User: A phenylalanine on one helix of the heme-degrading monooxygenase HmoB lies against a leucine, a tyrosine and a lysine of my antibody Fv. What does the interface around it look like?

Target: MSNFVAINRIYCREDYRARFEQLFATRAHAIDRMPGFLGMQVLRPQRDGEPYLVVSFWESKEAFEAWTGSPEFLEGHRRGFEDVRRAREQGQEPPMRSEFVTYDVIAR

Starting design: VH: EVQLVQSGAEVKKPGSSVKVSCKASGYGFFTAPMHWVRQAPGQGLEWIGEIGPLYEETKYNQKFKDRATLTVDKSTSTAYMELSSLRSEDTAVYYCARFRIKDGSYFLDVWGQGTLVTVSS VL: DIQMTQSPSSVSASVGDRVTITCKASQSSSNSFAWYQQKPGKSPKLLIYKASILASGVPSRFSDSGSGTDFTLTISSLQPEDFATYFCQQTYSTPWTFGGGTKVEIK

Computed backbone of the complex, before any changes:
Amino acid sequence: MSNFVAINRIYCREDYRARFEQLFATRAHAIDRMPGFLGMQVLRPQRDGEPYLVVSFWESKEAFEAWTGSPEFLEGHRRGFEDVRRAREQGQEPPMRSEFVTYDVIAR
Amino acid sequence: EVQLVQSGAEVKKPGSSVKVSCKASGYGFFTAPMHWVRQAPGQGLEWIGEIGPLYEETKYNQKFKDRATLTVDKSTSTAYMELSSLRSEDTAVYYCARFRIKDGSYFLDVWGQGTLVTVSS
Amino acid sequence: DIQMTQSPSSVSASVGDRVTITCKASQSSSNSFAWYQQKPGKSPKLLIYKASILASGVPSRFSDSGSGTDFTLTISSLQPEDFATYFCQQTYSTPWTFGGGTKVEIK
Repeated sequence: MSNFVAINRIYCREDYRARFEQLFATRAHAIDRMPGFLGMQVLRPQRDGEPYLVVSFWESKEAFEAWTGSPEFLEGHRRGFEDVRRAREQGQEPPMRSEFVTYDVIAR
Repeated sequence: EVQLVQSGAEVKKPGSSVKVSCKASGYGFFTAPMHWVRQAPGQGLEWIGEIGPLYEETKYNQKFKDRATLTVDKSTSTAYMELSSLRSEDTAVYYCARFRIKDGSYFLDVWGQGTLVTVSS
Repeated sequence: DIQMTQSPSSVSASVGDRVTITCKASQSSSNSFAWYQQKPGKSPKLLIYKASILASGVPSRFSDSGSGTDFTLTISSLQPEDFATYFCQQTYSTPWTFGGGTKVEIK
């Protein structure tokens, strides 16, 4: 039963959106190995200028925090990190930015 | 326990560079931006900039834009602030601090212990 | 940039006194401001954010008020541990800026 929800709000540059969605379509599912992980949804915004939402469901805050410090976290983000590095080497800004927020579940 | 532990004091010559580290523990490093603030002796606080640790997005105070570089090492949960072309007026205590959003408000809730950088010949 | 003008620069007070510190923003900062306490040799510590919300562990003798451009921190009855320097900060627009500080000293 999910008691904790983490949402990563991702603002993508327009020309990066297809690549961003491709990365999730081809992900290795490393997060699925984490204790206390209950599922993940990636939401595309309906209106221009609004962020993608990467929503993950957890048994507890502690389970989520263990993931953020894990090799599985780095594995799942490797290709996105490579895209950021490549942009920086070309003198460009990162193709996306992230706002991470977390919630306790208070009703179902 | 949330902690930000910074590297030790440094003495530098004018024209050189300094790189201050800030190791985070006790929270999800990737979930919060890291900010850098300095305080010259006997003076107030001055914001240098911020870095989002997941995608390394940065913003700088324009005063420092050409001399300051903020980076992270994701594998060690460590943020870095590098300041180049040092001058005597850069003598200050440099702090890292964790950014938070709560109740629609923004603030810096946990601060490192500070790193004294002294610039002298 | 939003300039934060903090006054007074220092105040000499006795235990039990009421102390008031003001901070004026050069532009309206909405609710995006905070107050910090700094003791000698220590890093700043968050006291108050968003219009009178006290940070965890902060005594109720601390309060703030104001809106728009004018903000006030009040210590209703000064205690020995309150002798410190206080800073306001706006977080509405980058660069984030701080007031010049108010040193509260024992009389």

Model: That is target Phe81, numbering each chain sequentially rather than by an antibody scheme. None of these binders has been made or assayed; structures and outcomes alike are predictions.

In CDR-H2, heavy Leu54 rests against target Phe73, His77 and Phe81, and heavy Tyr55 against target Phe81, Val84, Met96 and Ser98. Heavy Glu56 forms a salt bridge with target Arg88, while heavy Glu57 meets target Arg97 and hydrogen-bonds to the backbone of Ser98. In CDR-H1, heavy Phe30 touches target Phe73, and heavy Thr31 touches target Phe64 and Phe100. The lysine is heavy Lys74, in the framework.

User: What does heavy E57N do?

Model: It brings a large predicted gain and becomes the incumbent, the design to beat. Heavy Asn57 keeps the contact with target Arg97, adds Pro94, and hydrogen-bonds to the backbone of Met96 instead of Ser98. The shorter, neutral amide may fit this strand more comfortably than the carboxylate. Elsewhere, heavy Phe30 now reaches target Leu74, and heavy Thr31 reaches target Thr68.

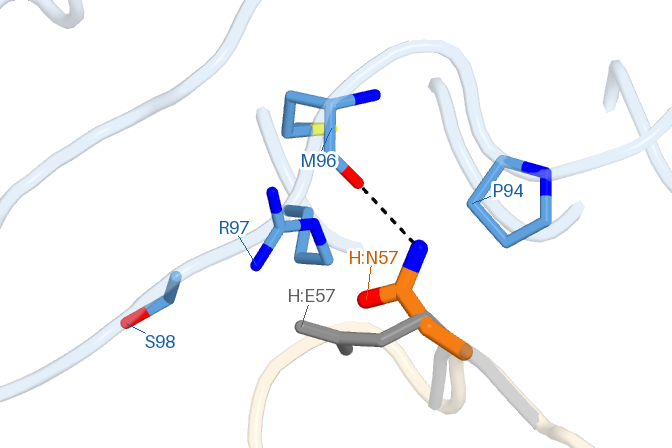
Heavy E57N, with the old side chain in gray, the new one in orange, and target Pro94, Met96, Arg97 and Ser98 in blue. Each close-up shows one of several predicted models, with close polar atoms joined by dashes; the text goes by what most predictions agree on, which may be fewer bonds.

User: With heavy Asn57 kept, how does heavy T31N fare?

Model: This change is predicted to destabilize the complex greatly. Heavy Thr31 sits among target Phe64, Thr68 and Phe100, whereas the asparagine variant cannot be placed reliably. Threonine's methyl group plausibly suits those aromatic neighbors better than a polar amide.

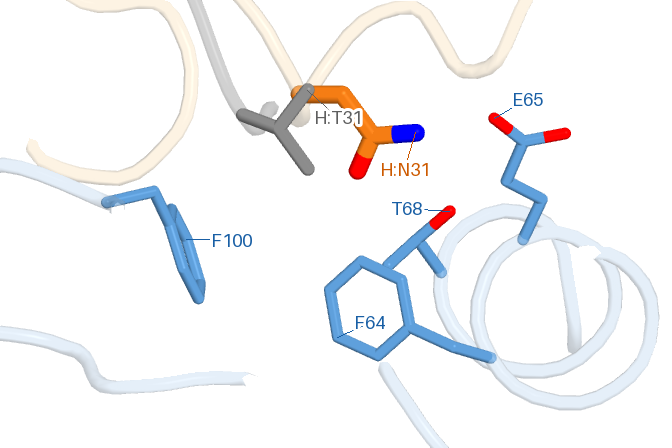
Heavy T31N beside target Phe64, Glu65, Thr68 and Phe100.

User: And heavy E56T?

Model: The trial gives a large predicted loss. Heavy Glu56 pairs with target Arg88, and with threonine no dependable binding pose emerges. Threonine is short and uncharged, so losing the salt bridge is a likely cause.

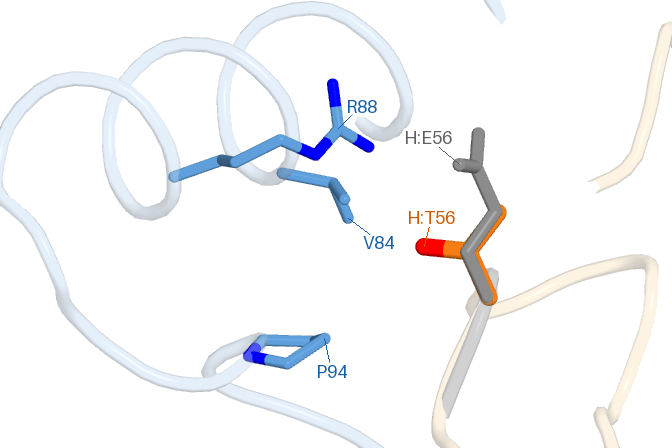
Heavy E56T, overlaid on the earlier design's pose, with target Val84, Arg88 and Pro94.

User: What about heavy E56Q?

Model: Glutamine also gives a large predicted loss, and its bound arrangement is uncertain. It has nearly the size and shape of glutamate but cannot form a salt bridge with target Arg88. Together with the threonine result, this suggests that the negative charge is what matters.

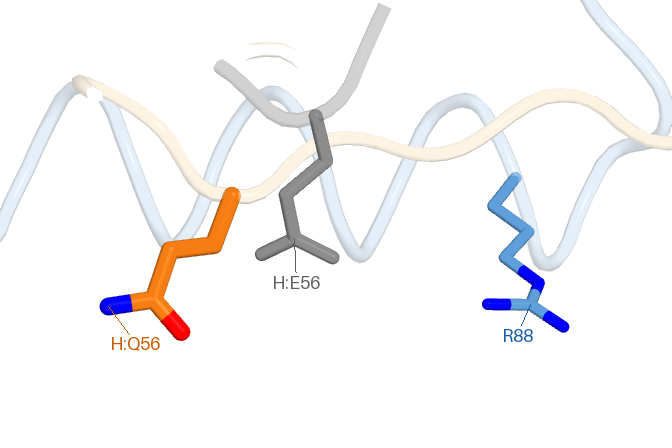
Heavy E56Q next to target Arg88.

User: What happens with heavy L54M?

Model: It is predicted to destabilize the complex. Methionine retains leucine's contacts with target Phe73, His77, Phe81 and Ser98, and adds Phe100. However, heavy Phe30 loses target Leu74, and heavy Thr31 loses target Thr68. The longer, more flexible side chain may fill its own spot at the expense of the neighboring loop's fit.

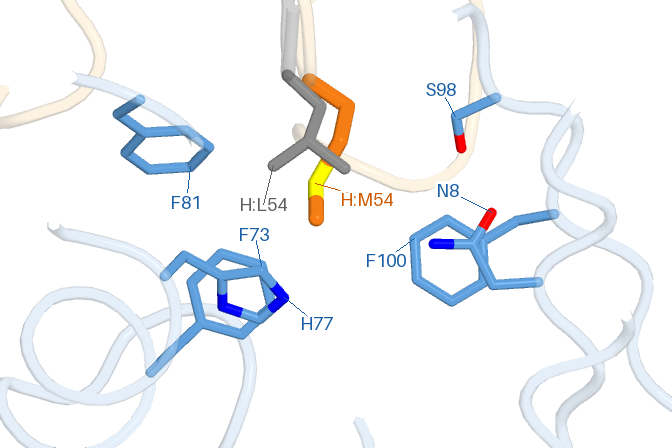
Heavy L54M among target Asn8, Phe73, His77, Phe81, Ser98 and Phe100.

User: How about heavy G28R, in CDR-H1?

Model: A large loss is predicted. Heavy Gly28 only grazes target Thr68, and arginine finds no lasting partner. The binder shifts, separating heavy Phe30 from target Phe73 and Leu74, and heavy Thr31 from target Phe64. The loop may need glycine's small size or backbone freedom to position those residues.

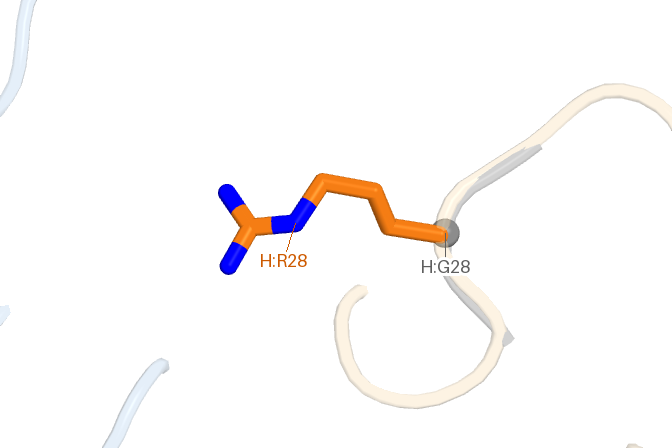
Heavy G28R, with the old binder overlaid on the new pose and no target residue near enough to draw.

User: What comes of heavy F30N/T31A?

Model: The pair is predicted to destabilize the complex severely. In the incumbent, heavy Phe30 covers target Phe73 and Leu74, and heavy Thr31 meets target Phe64, Thr68 and Phe100. The variant has no trustworthy pose. Removing a ring and trimming its neighbor probably leaves too little to cover this largely nonpolar patch, though neither change can be blamed alone.

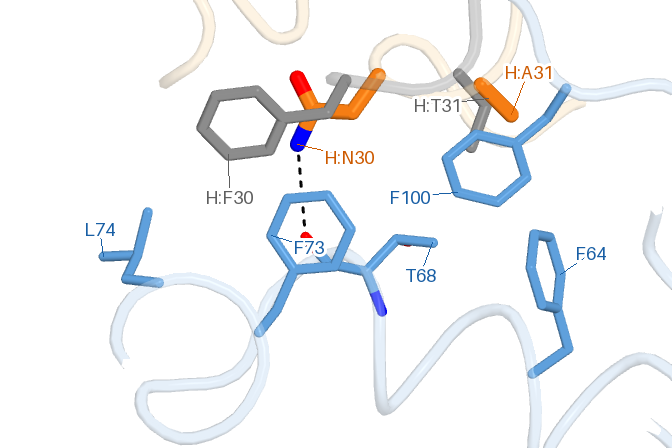
Heavy F30N/T31A with target Phe64, Thr68, Phe73, Leu74 and Phe100.

User: How does heavy L54Y compare with the incumbent?

Model: It shows a large predicted loss. The pose moves, and heavy Tyr54 leaves leucine's aromatic pocket to touch target Gly39 and make a backbone hydrogen bond with target Asp32. Heavy Tyr55 loses target Phe81, and heavy Asn57 loses its bond to target Met96. The phenol ring may be too bulky for the pocket.

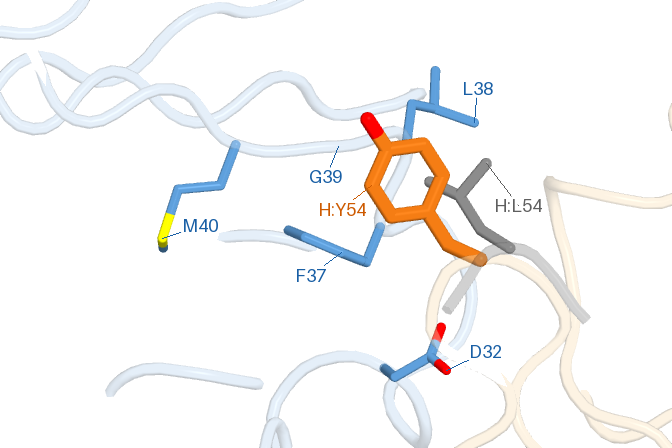
Heavy L54Y, with the old binder overlaid on the new pose, near target Asp32, Phe37, Leu38, Gly39 and Met40.

User: And heavy L54P?

Model: Proline is predicted to destabilize the complex sharply, and the binder's placement is unresolved. Its ring constrains the backbone and probably cannot reach target Phe73, His77 and Phe81 as leucine does.

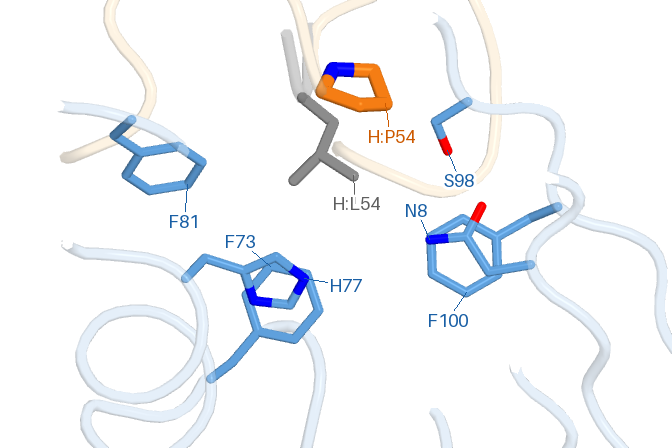
Heavy L54P, superimposed on the earlier design's pose, with target Phe73, His77, Phe81 and Ser98.

User: What does heavy L54D give?

Model: It gives a large predicted loss, with no reliable model of the new contacts. Putting aspartate in leucine's place would bury a charge against target Phe73 and Phe81, likely stripping away its water with little in return.

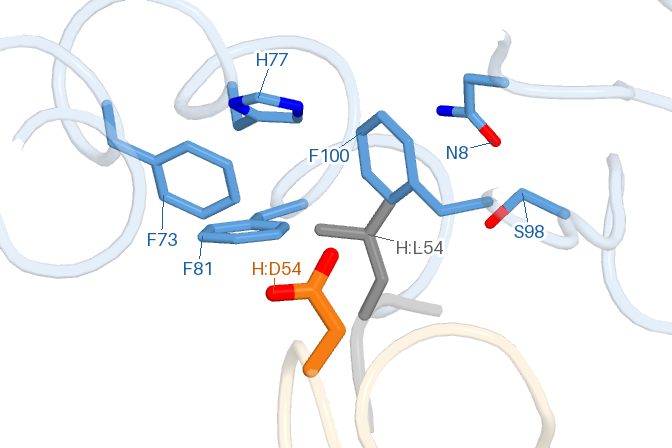
Heavy L54D amid target Asn8, Phe73, His77, Phe81, Ser98 and Phe100.

User: What about heavy Y55M/N57F?

Model: Together they produce a large predicted loss, and no convincing pose is found. Methionine removes the ring lying between target Phe81, Val84, Met96 and Ser98. Phenylalanine lacks the amide that lets heavy Asn57 hydrogen-bond to the target's backbone. Either change, or both, could be responsible.

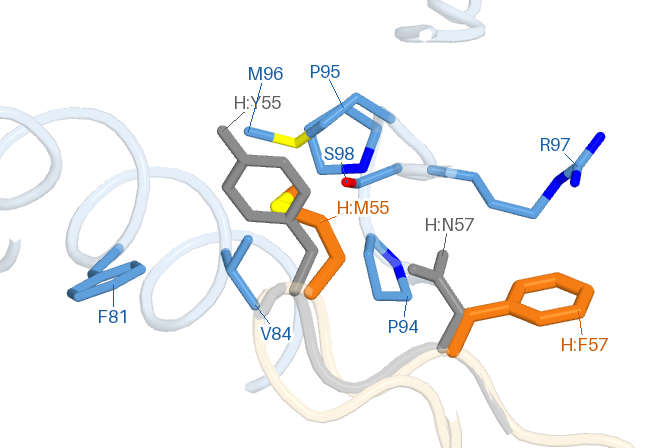
Heavy Y55M/N57F, overlaid on the earlier design's pose, with target Phe81, Val84, Pro94, Met96, Arg97 and Ser98.

User: How does heavy F30L/L54V turn out?

Model: This trial is a predicted loss, and the binder adopts a different pose. Both positions leave the patch around target Phe73. Heavy Leu30 just brushes target Phe37 and Leu38, while heavy Val54 rests on them and makes a backbone hydrogen bond with target Asp32. The smaller side chains may underfill the original site, but their effects cannot be separated.

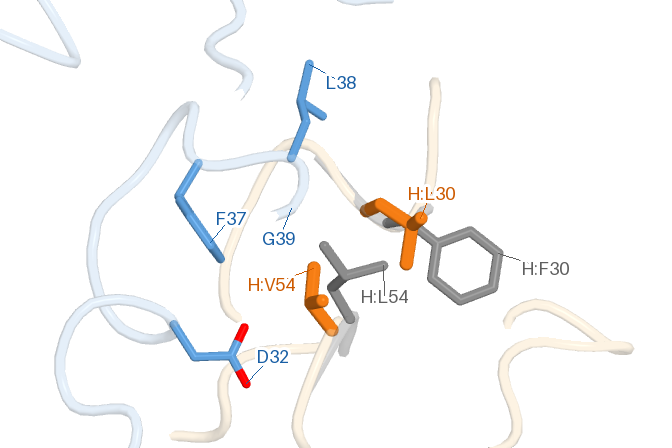
Heavy F30L/L54V, with the old binder superimposed on the new pose, near target Asp32, Phe37, Leu38 and Gly39.

User: What is the effect of heavy Y55Q?

Model: It is predicted to destabilize the complex strongly, leaving the bound geometry in doubt. Heavy Tyr55 spans from target Phe81 and Val84 on the helix to Met96 and Ser98 on the strand. A flexible, polar glutamine presumably cannot replace that broad aromatic surface.

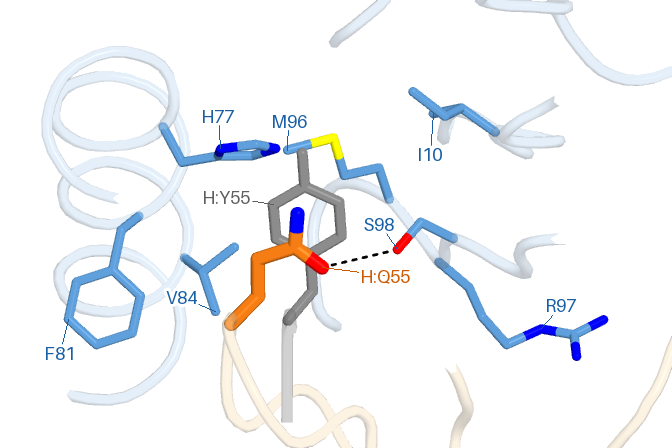
Heavy Y55Q with target Ile10, His77, Phe81, Val84, Met96, Arg97 and Ser98.

User: And heavy L54I?

Model: The predicted loss is large, and no pose is well supported. Isoleucine matches leucine in size and is similarly hydrophobic, but branches closer to the backbone. The pocket formed by target Phe73, His77, Phe81 and Ser98 therefore seems to select for shape as well.

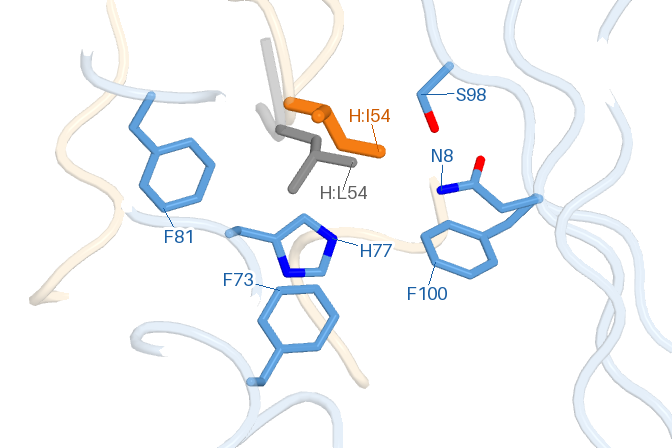
Heavy L54I, overlaid on the earlier design's pose, with target Phe73, His77, Phe81 and Ser98.

User: What happens with heavy M34I/F99R?

Model: The pair is predicted to stabilize the complex, and both changes join heavy E57N in the incumbent. In CDR-H3, heavy Phe99 has no persistent target contact, whereas heavy Arg99 forms a salt bridge with target Glu99 on the strand. Heavy position 34, in CDR-H1, makes no steady contact as either residue, and heavy Thr31 loses target Thr68. The new charge pair is a plausible explanation, but this trial does not separate it from an indirect effect of isoleucine.

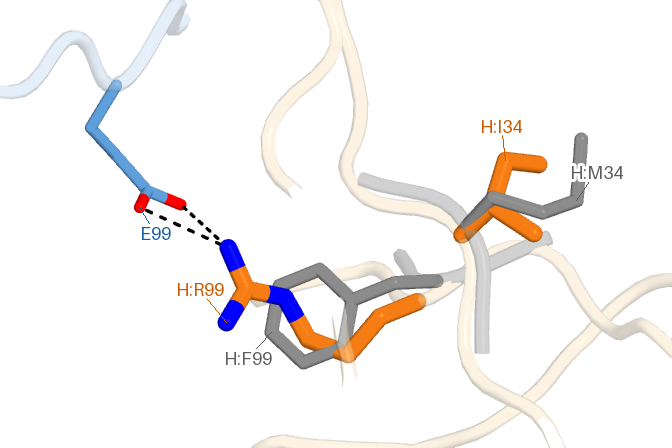
Heavy M34I/F99R with target Glu99.

User: On that background, what does heavy L54F/Y55I do?

Model: It leads to a large predicted loss, without a credible pose. Phenylalanine may crowd leucine's pocket beside target Phe73 and His77, while isoleucine gives up tyrosine's flat ring against target Phe81 and Met96. The share of each is unknown.

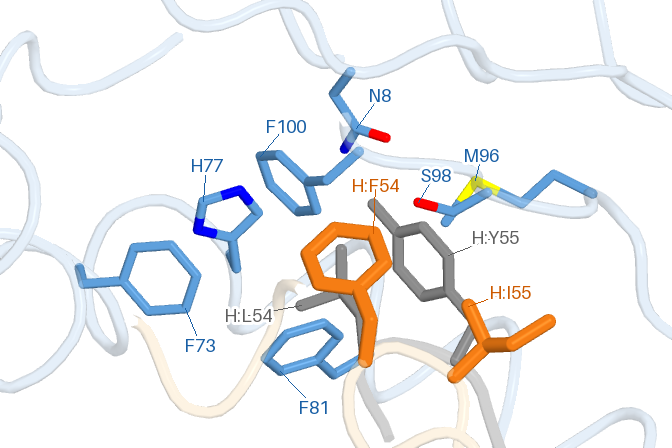
Heavy L54F/Y55I among target Phe73, His77, Phe81, Met96, Ser98 and Phe100.

User: How about heavy Y27H/R99M?

Model: These changes are predicted to destabilize the complex. In CDR-H1, heavy Tyr27 has no stable target partner, while heavy His27 touches target Glu65 and hydrogen-bonds to its backbone. Heavy Thr31 also regains target Thr68, and heavy Ile101 meets target Val101. But heavy Met99 loses the salt bridge to target Glu99 and finds no lasting replacement. That bridge may outweigh the added contacts, although a cost from histidine cannot be excluded.

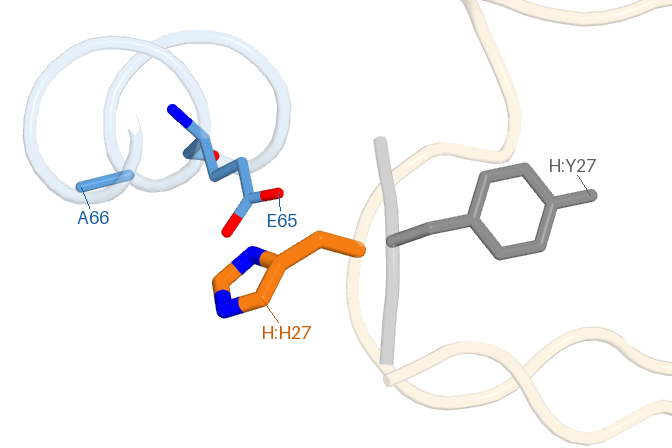
Heavy Y27H beside target Glu65 and Ala66.

User: Which design comes out best overall?

Model: The one carrying heavy M34I/E57N/F99R, with the light chain unchanged. It shows a large predicted gain over the start, and its interface is modelled with confidence.

Final design: VH: EVQLVQSGAEVKKPGSSVKVSCKASGYGFFTAPIHWVRQAPGQGLEWIGEIGPLYENTKYNQKFKDRATLTVDKSTSTAYMELSSLRSEDTAVYYCARRRIKDGSYFLDVWGQGTLVTVSS VL: DIQMTQSPSSVSASVGDRVTITCKASQSSSNSFAWYQQKPGKSPKLLIYKASILASGVPSRFSDSGSGTDFTLTISSLQPEDFATYFCQQTYSTPWTFGGGTKVEIK

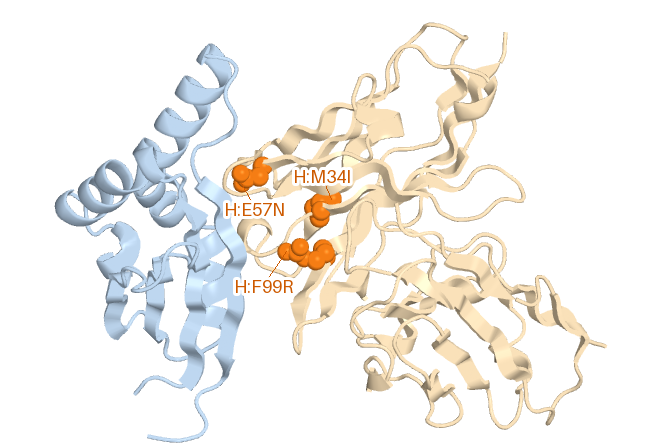
The whole final complex, with the target in pale blue, the binder in pale orange, and side chains that differ from the start as orange spheres.

User: So what does this target want from a binder?

Model: The predictions favor a closely fitted nonpolar center with polar partners around it, all supplied here by the heavy chain. At the center, they favor leucine at heavy 54 against target Phe73, His77 and Phe81, and tyrosine at heavy 55 between helix and strand. Heavy Phe30 extends the patch over target Phe73 and Leu74, and heavy Thr31 over target Phe64 and Phe100. Heavy Lys74 also touches target Phe81, though no trial tests it.

Around this center, they favor glutamate at heavy 56 for target Arg88 and asparagine at heavy 57 for the backbone of target Met96. Arginine at heavy 99, facing target Glu99, is favored in combination with heavy Ile34.

They argue against neutralizing heavy Glu56, putting a bulky residue like arginine in place of heavy Gly28, placing polar amides at heavy 31 or 55, and replacing heavy Leu54, even with its isomer.